# Nanobody substitutions against a Sporichthya acyl carrier protein

The target is an acyl carrier protein from Sporichthya: MTTDARISADAEVLDVVRRLITEVVGEEYLLDLEIGRETSFEDDLEMESIEFVKFGSRLTAHYGGGVDFAAFLADKDLDEIIEMRVGTVVDYVIAATS

The starting nanobody, numbered sequentially along its chain, is: QVQLVESGGGSVQAGGSLRLSCAASGNTFSIDTMGWFRQAPGKEREGVAALIVINGAGYYADSVKGRFTVSLDNAKNTVYLQMNSLKPEDTALYYCAANVGGPALSIFRTGKPDYWGQGTQVTVSA

The two are predicted to dock like this:
């Protein structure tokens, strides 16, 4: 994968992740928050468990069989999930769809 | 209002197994997350396992991953902790906990869930 192709893939996946987060939590809860790679799901977005499950289901549906968010999370310990950032999900999607 | 009642604690030799139960009663359909903490003498209370109620997904502290399994029986509003390959280091008072709303899994870092059980003792001898 070339450097330009990787930069493009990062931007595309981040945009998808932003849209899916926004659909799940609602635009009104994000008015002064810019979602980037360093955004924390629990600390910054304050996602509740039902919202996080919805996000995972939408992510899996968007990318199809190469992406299984539930399986990705099953490999993580509790602290890794609590501290998870958007960039970790972006990296996972890129790896799973390459 | 939610009440949590633990059972299943006891004494076991290293390498053994125990199954803890936590029965929830009251306004249980509002519960978002259930899980387990433990506190050994002279140590801080630590989160052990957490379960997201809507899909039954369980998550674990690194120290117990692969040995402990958390599960839910929705029909009985009961969460279980299956503890296998027990070690003396697992000796502790085990608490069931439940949370209604808010950042669900971070309560296992802060130690401030909405509801607690009374605790059940687990003692693992060498």
């Amino acid at each position: 994968m070339t450097t330009d192709a990787r930069i493009s893939a990062d931007a595309e996946v981040l945009d998808v992740v932003r849209r899916l987060i926004t659909e799940v939590v609602g635009e009104e809860y994000l008015l002064d928050l810019e979602i980037g790679r360093e955004t924390s799901f629990e600390d910054d977005l304050e996602m509740e468990s039902i919202e996080f499950v919805k996000f995972g289901s939408r992510l899996t549906a968007h990318y199809g069989g190469g992406v299984d968010f539930a399986a990705f999370l099953a490999d993580k310990d509790l602290d890794e999930i609590i501290e998870m950032r958007v960039g970790t999900v972006v990296d996972y999607v890129i790896a799973a769809t390459s | 209002q939610v009440q949590l009642v633990e059972s299943g604690g006891g004494s076991v030799q290293a390498g053994g197994s125990l199954r803890l139960s936590c029965a929830a009663s009251g306004n249980t359909f509002s519960i978002d997350t259930m899980g387990w903490f433990r506190q050994a003498p002279g140590k801080e209370r630590e989160g052990v396992a957490a379960l997201i109620v809507i899909n039954g997904a369980g998550y674990y502290a690194d120290s117990v991953k692969g040995r402990f399994t958390v599960s839910l029986d929705n029909a009985k509003n009961t969460v279980y902790l299956q503890m296998n390959s027990l070690k003396p280091e697992d000796t502790a008072l085990y608490y069931c906990a439940a949370n209604v709303g808010g950042p669900a899994l971070s309560i296992f870092r802060t130690g401030k869930p909405d509801y607690w059980g009374q605790g059940t003792q687990v003692t693992v001898s060498a």

Every structure and outcome here is a computer prediction, and none has been checked at the bench.

## Position 59 and the CDR loops

The first candidate changes Y to M at position 59, in the binder's CDR2. The starting design is the baseline, and it has no reliable placement on the target, so Y59 has no known partners. The candidate ranks worse. It also lacks a dependable pose, leaving no contacts to explain why a flexible side chain does less well than the aromatic ring.

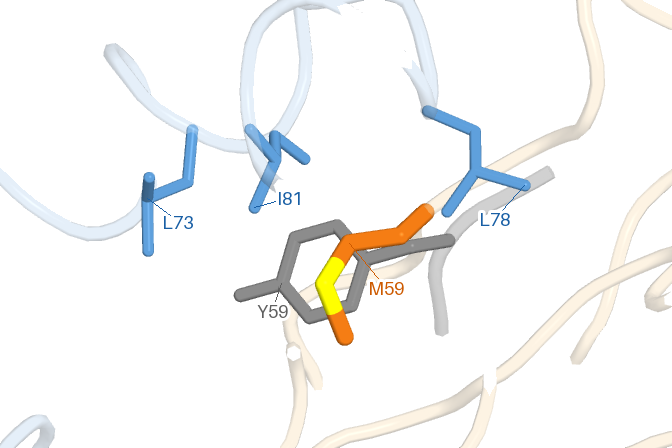
Y to M at binder position 59 near target L73, L78 and I81, with the old side chain gray, the new one orange and target residues blue. Each close-up shows one of several predicted models, with close polar atoms joined by dashes; the discussion ignores those that don't recur across predictions.

Next comes Y to R at position 59, replacing the same tyrosine with a long, positively charged side chain. Computed binding goes down. The binder's position stays uncertain, so even on this acidic target, adding a positive charge is not enough to define an interface.

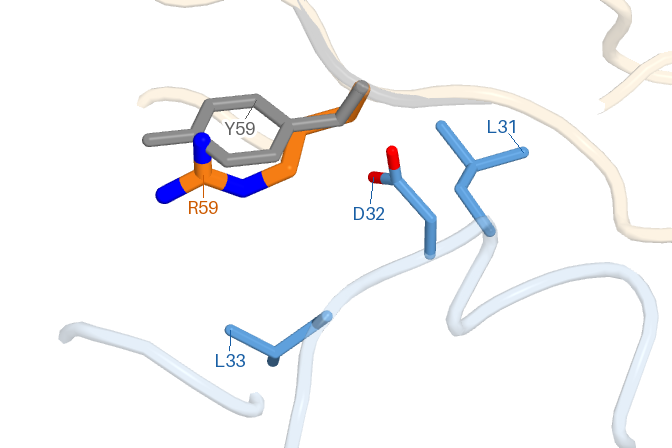
Y to R at position 59, with the old binder overlaid on the new pose and target L31, D32 and L33 drawn.

Another candidate combines Y to D at position 59 with two CDR3 substitutions, P to R at position 103 and R to Y at position 109. None of the original residues has an established contact. This combination ranks worse and yields no trustworthy pose. Charge and loop flexibility change together, and their effects cannot be separated.

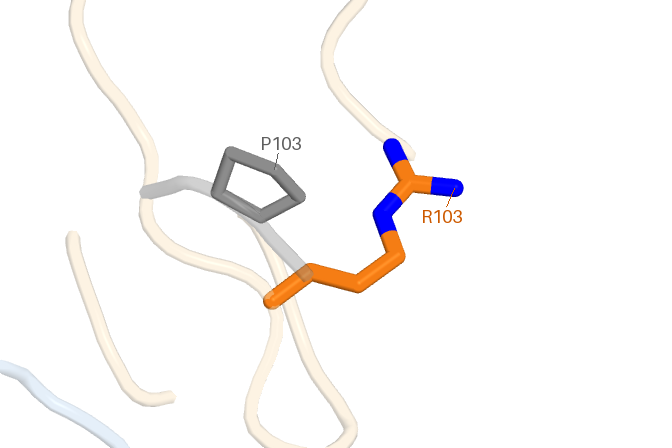
P to R at position 103 in an overlay of the two binders, with no target residue close enough to draw.

T to R at position 33 in CDR1 is then tried with Y to F at position 59 and R to L at position 109, again at sites with no known partners. The result is predicted to bind more weakly. Position 59 keeps its ring and a positive charge moves from CDR3 to CDR1, but the docking is too uncertain to say which change matters.

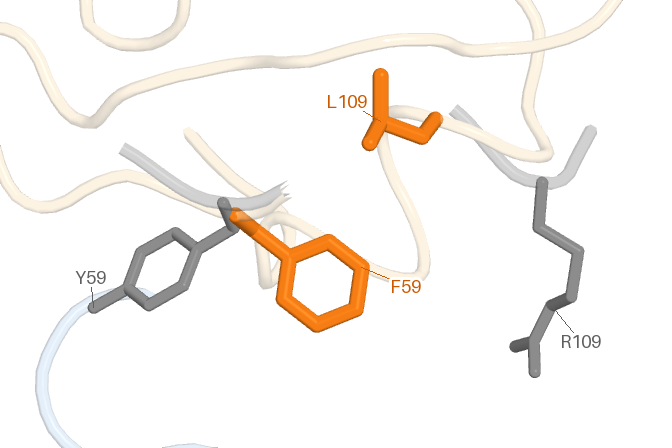
Y to F at position 59 and R to L at position 109, overlaid, with no target residue in range.

Y to F at position 59 appears again, now with D to I at position 32 in CDR1 and L to Q at position 105 in CDR3. The old residues have no defined contacts. Computed binding drops. CDR1 becomes greasier and CDR3 more polar, but without a settled complex the cause is unknown.

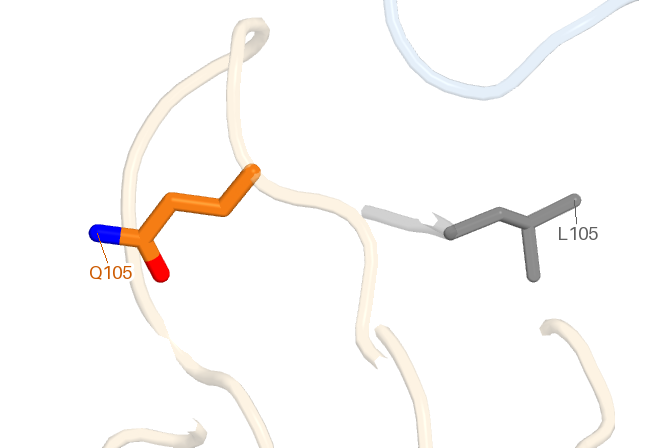
L to Q at position 105, overlaid, with no target residue nearby.

The following candidate changes a residue in each loop: D to Y at position 32, I to L at position 54 and P to N at position 103, all without known partners. It ranks worse, and its placement is unresolved too. The starting design remains the baseline.

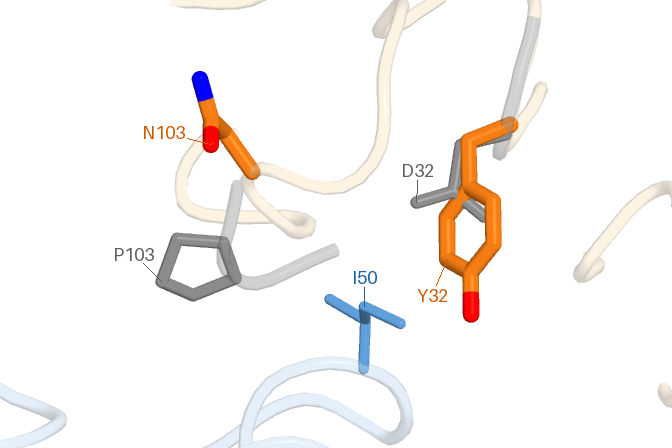
D to Y at position 32 and P to N at position 103, overlaid, with target I50.

## Position 104 in CDR3

Here the substitution is A to M at position 104, where the small alanine has no assignable contact. The candidate is predicted to bind far more tightly and becomes the new baseline.

There is now a credible pose. The binder's M104 rests against target E42, S49 and F52, and its backbone forms a hydrogen bond to E42. Methionine is long, flexible and nonpolar, so it probably reaches a surface around F52 that alanine is too short to cover. Since nothing else changes in the sequence, the gain belongs to this substitution.

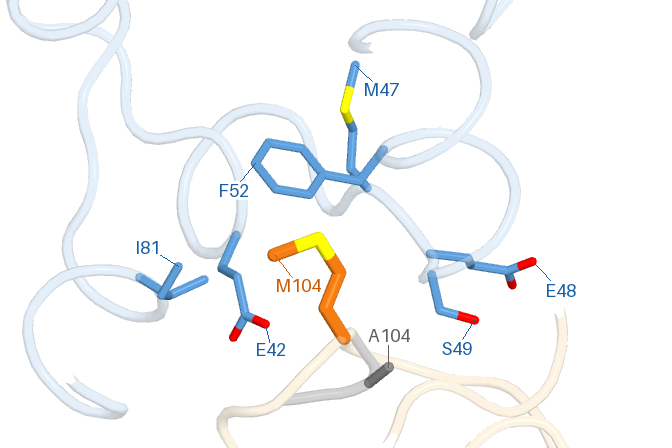
A to M at position 104, among target E42, M47, E48, S49, F52 and I81.

## Contacts near target S49, V53 and L78

On this baseline, the binder's D32 only grazes target S49. With D to F at position 32, the modelled interface deteriorates sharply, and the pose is no longer reliable. Such a light contact does not explain so large a loss, though a bulky ring may fit poorly where a small polar residue sat.

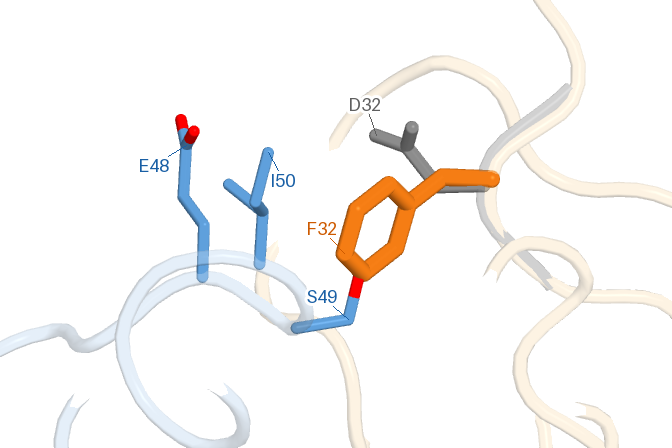
D to F at position 32, overlaid on the earlier pose beside target E48, S49 and I50.

N55 in CDR2 is similarly peripheral, just brushing target V53. The candidate with N to R at position 55 ranks worse. The arginine does lie against V53 and A70, and it forms a hydrogen bond to the backbone of A70. These added contacts do not account for the decline. One possibility is that they fail to repay the cost of restraining a long, charged side chain.

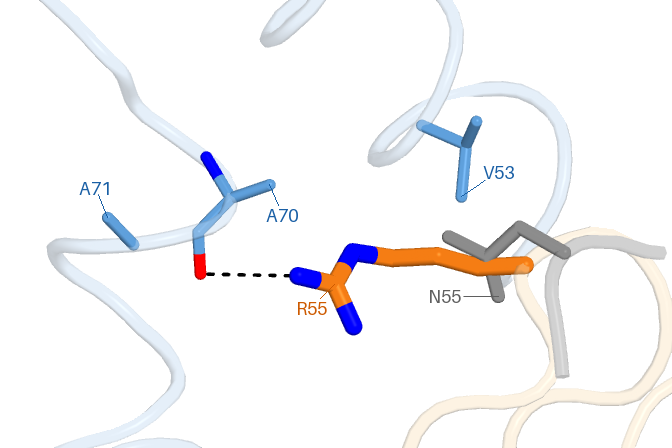
N to R at position 55, near target V53, A70 and A71.

F to E at position 108 replaces a CDR3 ring that makes only slight contact with target L78. Computed binding falls steeply, and no dependable pose remains. Glutamate is a poor chemical match for leucine and may be repelled by the target's acidic residues. The phenylalanine could also be supporting the shape of CDR3, a role its target contacts would not reveal.

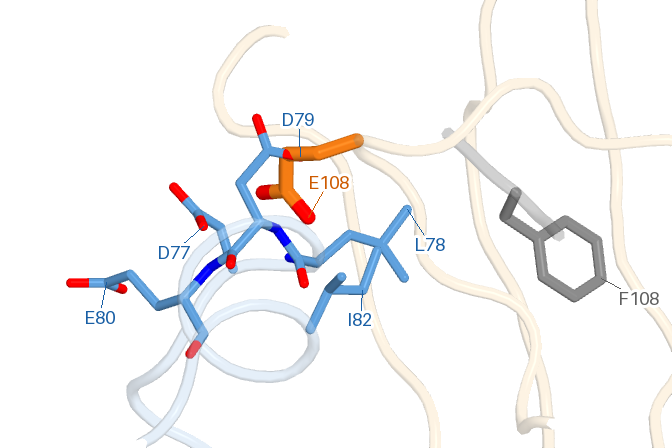
F to E at position 108, overlaid on the earlier pose with target D77, L78, D79, E80 and I82.

## CDR2 and CDR3 on the target's helices

Three substitutions come together next: N to L at position 55, Y to M at position 59 and M to L at position 104. In the baseline, N55 brushes target V53, Y59 lies against L73, L78 and I81, and M104 contacts E42, S49 and F52. The candidate ranks far worse and has no convincing placement. All the new residues are hydrophobic, which suggests that shape matters as well as greasiness, although no single substitution can be blamed.

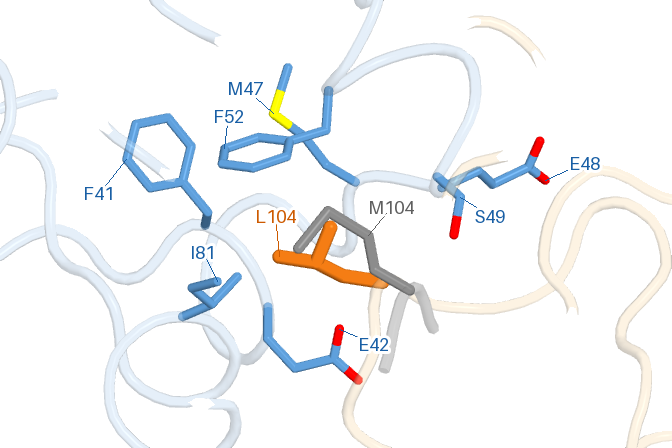
M to L at position 104, surrounded by target F41, E42, M47, E48, S49, F52 and I81.

Y to P at position 59 alters only the tyrosine that covers target L73, L78 and I81. Predicted binding is much weaker, and the pose becomes uncertain. Proline cannot span that nonpolar patch, and it also constrains the backbone and removes an amide hydrogen. Lost packing and a distorted strand are both plausible causes.

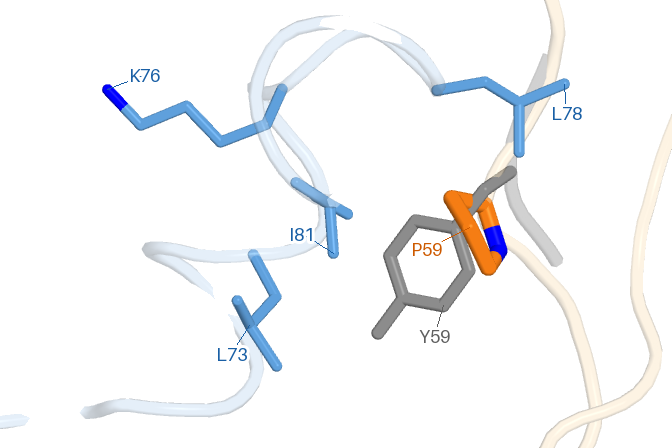
Y to P at position 59, facing target L73, K76, L78 and I81.

The next candidate has N to G at position 55, L to I at position 105 and S to L at position 106. Beyond the light touch of N55 on target V53, L105 sits against I81 and I82, the backbones of L105 and S106 hydrogen-bond to E42, and the S106 side chain does so too. The modelled interface deteriorates badly, leaving no reliable contacts. Branching close to the backbone at 105 or extra nonpolar bulk at 106 might disturb the grip on E42, but the glycine could contribute as well.

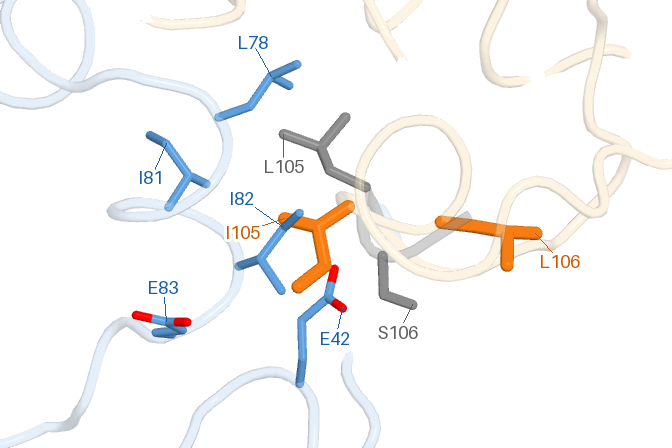
L to I at position 105 and S to L at position 106, overlaid on the earlier pose with target E42, L78, I81, I82 and E83.

I to V at position 54 shortens a CDR2 side chain that rests on target I50 and V53. The ranking is essentially unchanged, and the baseline stays. Valine keeps both contacts, while the binder's N55 settles against V53 and its framework K65 gains a hydrogen bond to the backbone of target A74. The extra carbon of isoleucine seems to matter little here.

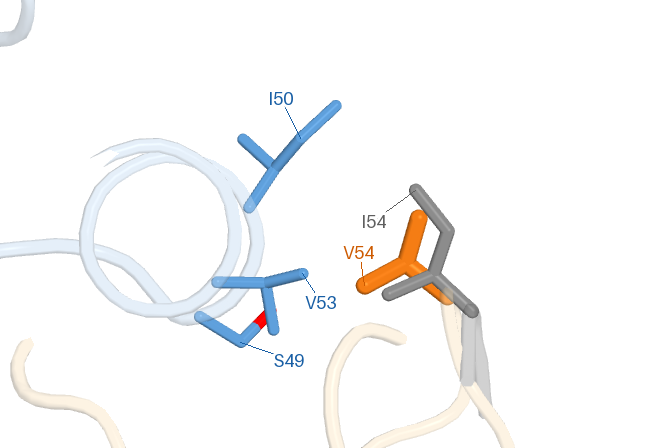
I to V at position 54, beside target S49, I50 and V53.

## CDR3 and the target's acidic residues

R109 lies against target I82 and forms a salt bridge with E83. The candidate with R to I at position 109 is predicted to bind far more weakly, and its placement is unresolved. Arginine offers both a hydrocarbon stem for packing and a charged tip. Isoleucine keeps only the nonpolar character, so the loss of charge and reach is the likely problem.

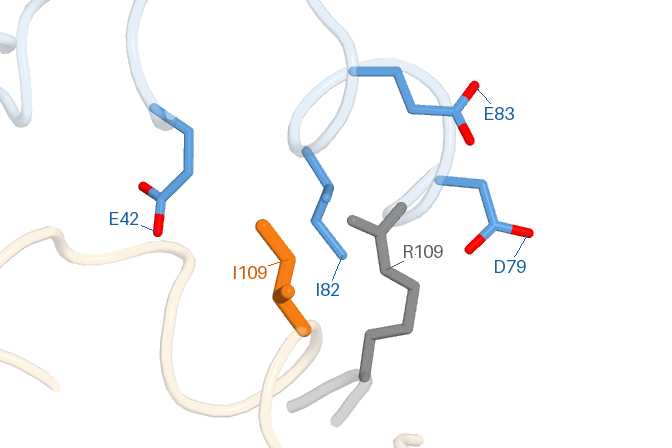
R to I at position 109, near target E42, D79, I82 and E83.

S to K at position 106 replaces the serine whose backbone and hydroxyl both bond to target E42. Computed binding goes up, and this candidate becomes the baseline. Lysine keeps the backbone hydrogen bond, lies along E42 and reaches D43 to form a salt bridge. Elsewhere, the binder's K65 now touches target D77 and its L105 touches L78. The charge pairing probably helps, as may these small adjustments, and the serine hydroxyl is evidently dispensable.

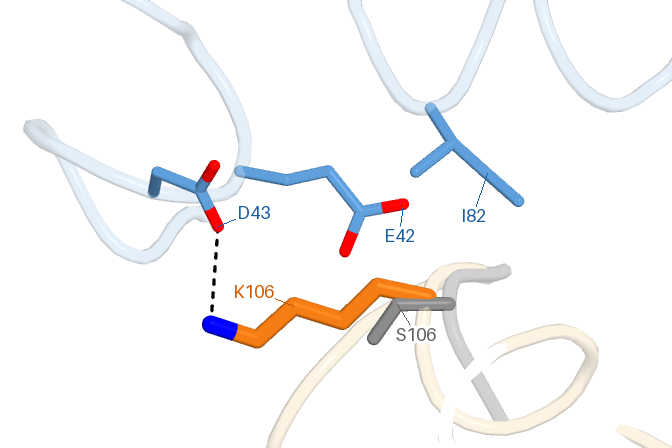
S to K at position 106, with target E42, D43 and I82.

K to G at position 106 is then combined with I to M at position 107 and T to N at position 110. K106 contacts target E42 and D43, whereas I107 and T110 have no persistent partner. The modelled interface improves, and all three substitutions are carried forward.

G106 gives up the salt bridge but retains the backbone bond to E42, and neither M107 nor N110 holds a steady contact. The binder's D62 now meets target D77, P103 meets E42, and K65 bonds to the backbone of A74. Meanwhile, I54 leaves V53, K65 no longer rests on D77, and M104 loses its backbone bond to E42. This reshuffling gives no clear explanation. CDR3 may simply sit more comfortably, but none of the substitutions can be credited alone.

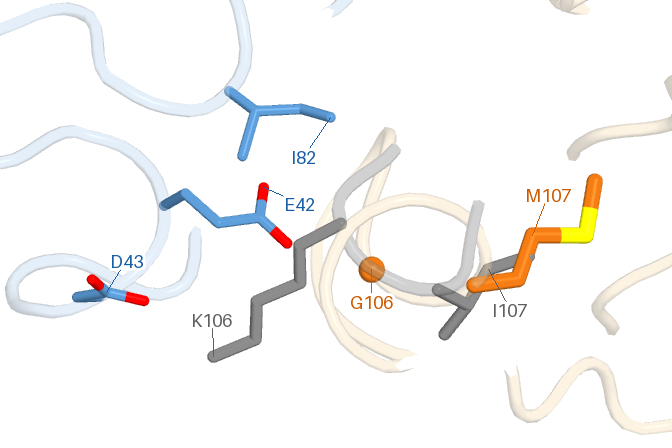
K to G at position 106 and I to M at position 107, near target E42, D43 and I82.

## The surface around target F52

M to Y at position 104 replaces a residue that now touches target S49 and F52 and shares a backbone-to-backbone hydrogen bond with M47. The candidate ranks far worse. Tyrosine keeps all of those interactions and adds I81, so the contacts alone do not explain the drop. A rigid ring with a polar tip may fit this site less well than a flexible methionine.

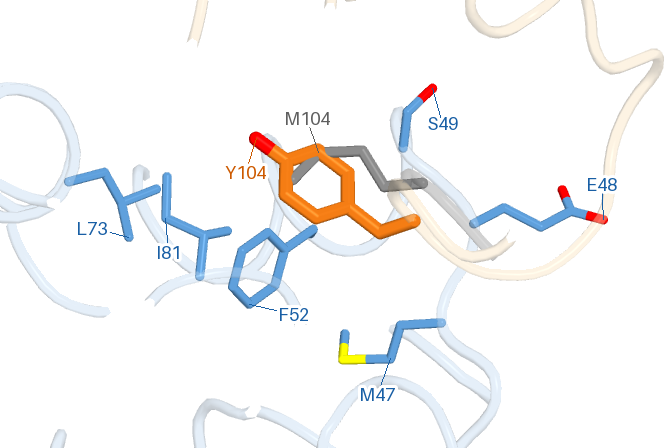
M to Y at position 104, among target M47, E48, S49, F52, L73 and I81.

## What this target wants from a binder

The best design overall carries A to M at position 104, S to G at position 106, I to M at position 107 and T to N at position 110. It ranks far better than the start and has a confidently predicted interface.

Its sequence is: QVQLVESGGGSVQAGGSLRLSCAASGNTFSIDTMGWFRQAPGKEREGVAALIVINGAGYYADSVKGRFTVSLDNAKNTVYLQMNSLKPEDTALYYCAANVGGPMLGMFRNGKPDYWGQGTQVTVSA

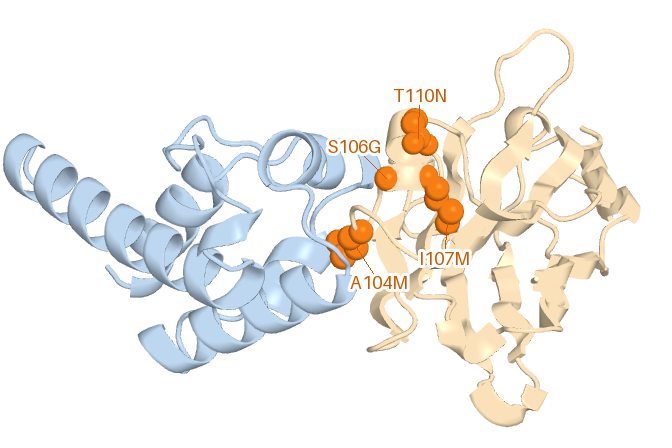
The final complex, with the target pale blue, the binder pale orange and side chains that differ from the start shown as orange spheres.

The predictions favor an interface led by CDR3. Position 104 does best with methionine against target S49 and F52, outranking both the smaller alanine and the bulkier tyrosine. Nonpolar side chains cover the neighboring patch, with L105 on target L78, I81 and I82, F108 on L78, and Y59 on L73 and I81. At position 54, either isoleucine or valine suits target I50.

On the acidic side, the models favor a long, positive residue at 109, where arginine ends up against target E42 and I82 and paired with D43. The binder's P103 rests on E42 and E46. Position 106 keeps its backbone bond to E42 as serine, lysine or glycine, so its charge appears optional. The framework also takes part, with Y60 bonding backbone to backbone with target L78, and K65 to the backbone of A74, D75 and K76. The binder's D62 sits close to the like-charged target D77, a possible weak spot that no candidate tests.

The predictions argue against phenylalanine at 32, arginine at 55, proline at 59, tyrosine at 104, glutamate at 108 and isoleucine at 109. They favor side chains that fit the nonpolar patches and preserve the backbone hydrogen bonds over those that merely touch more of the target.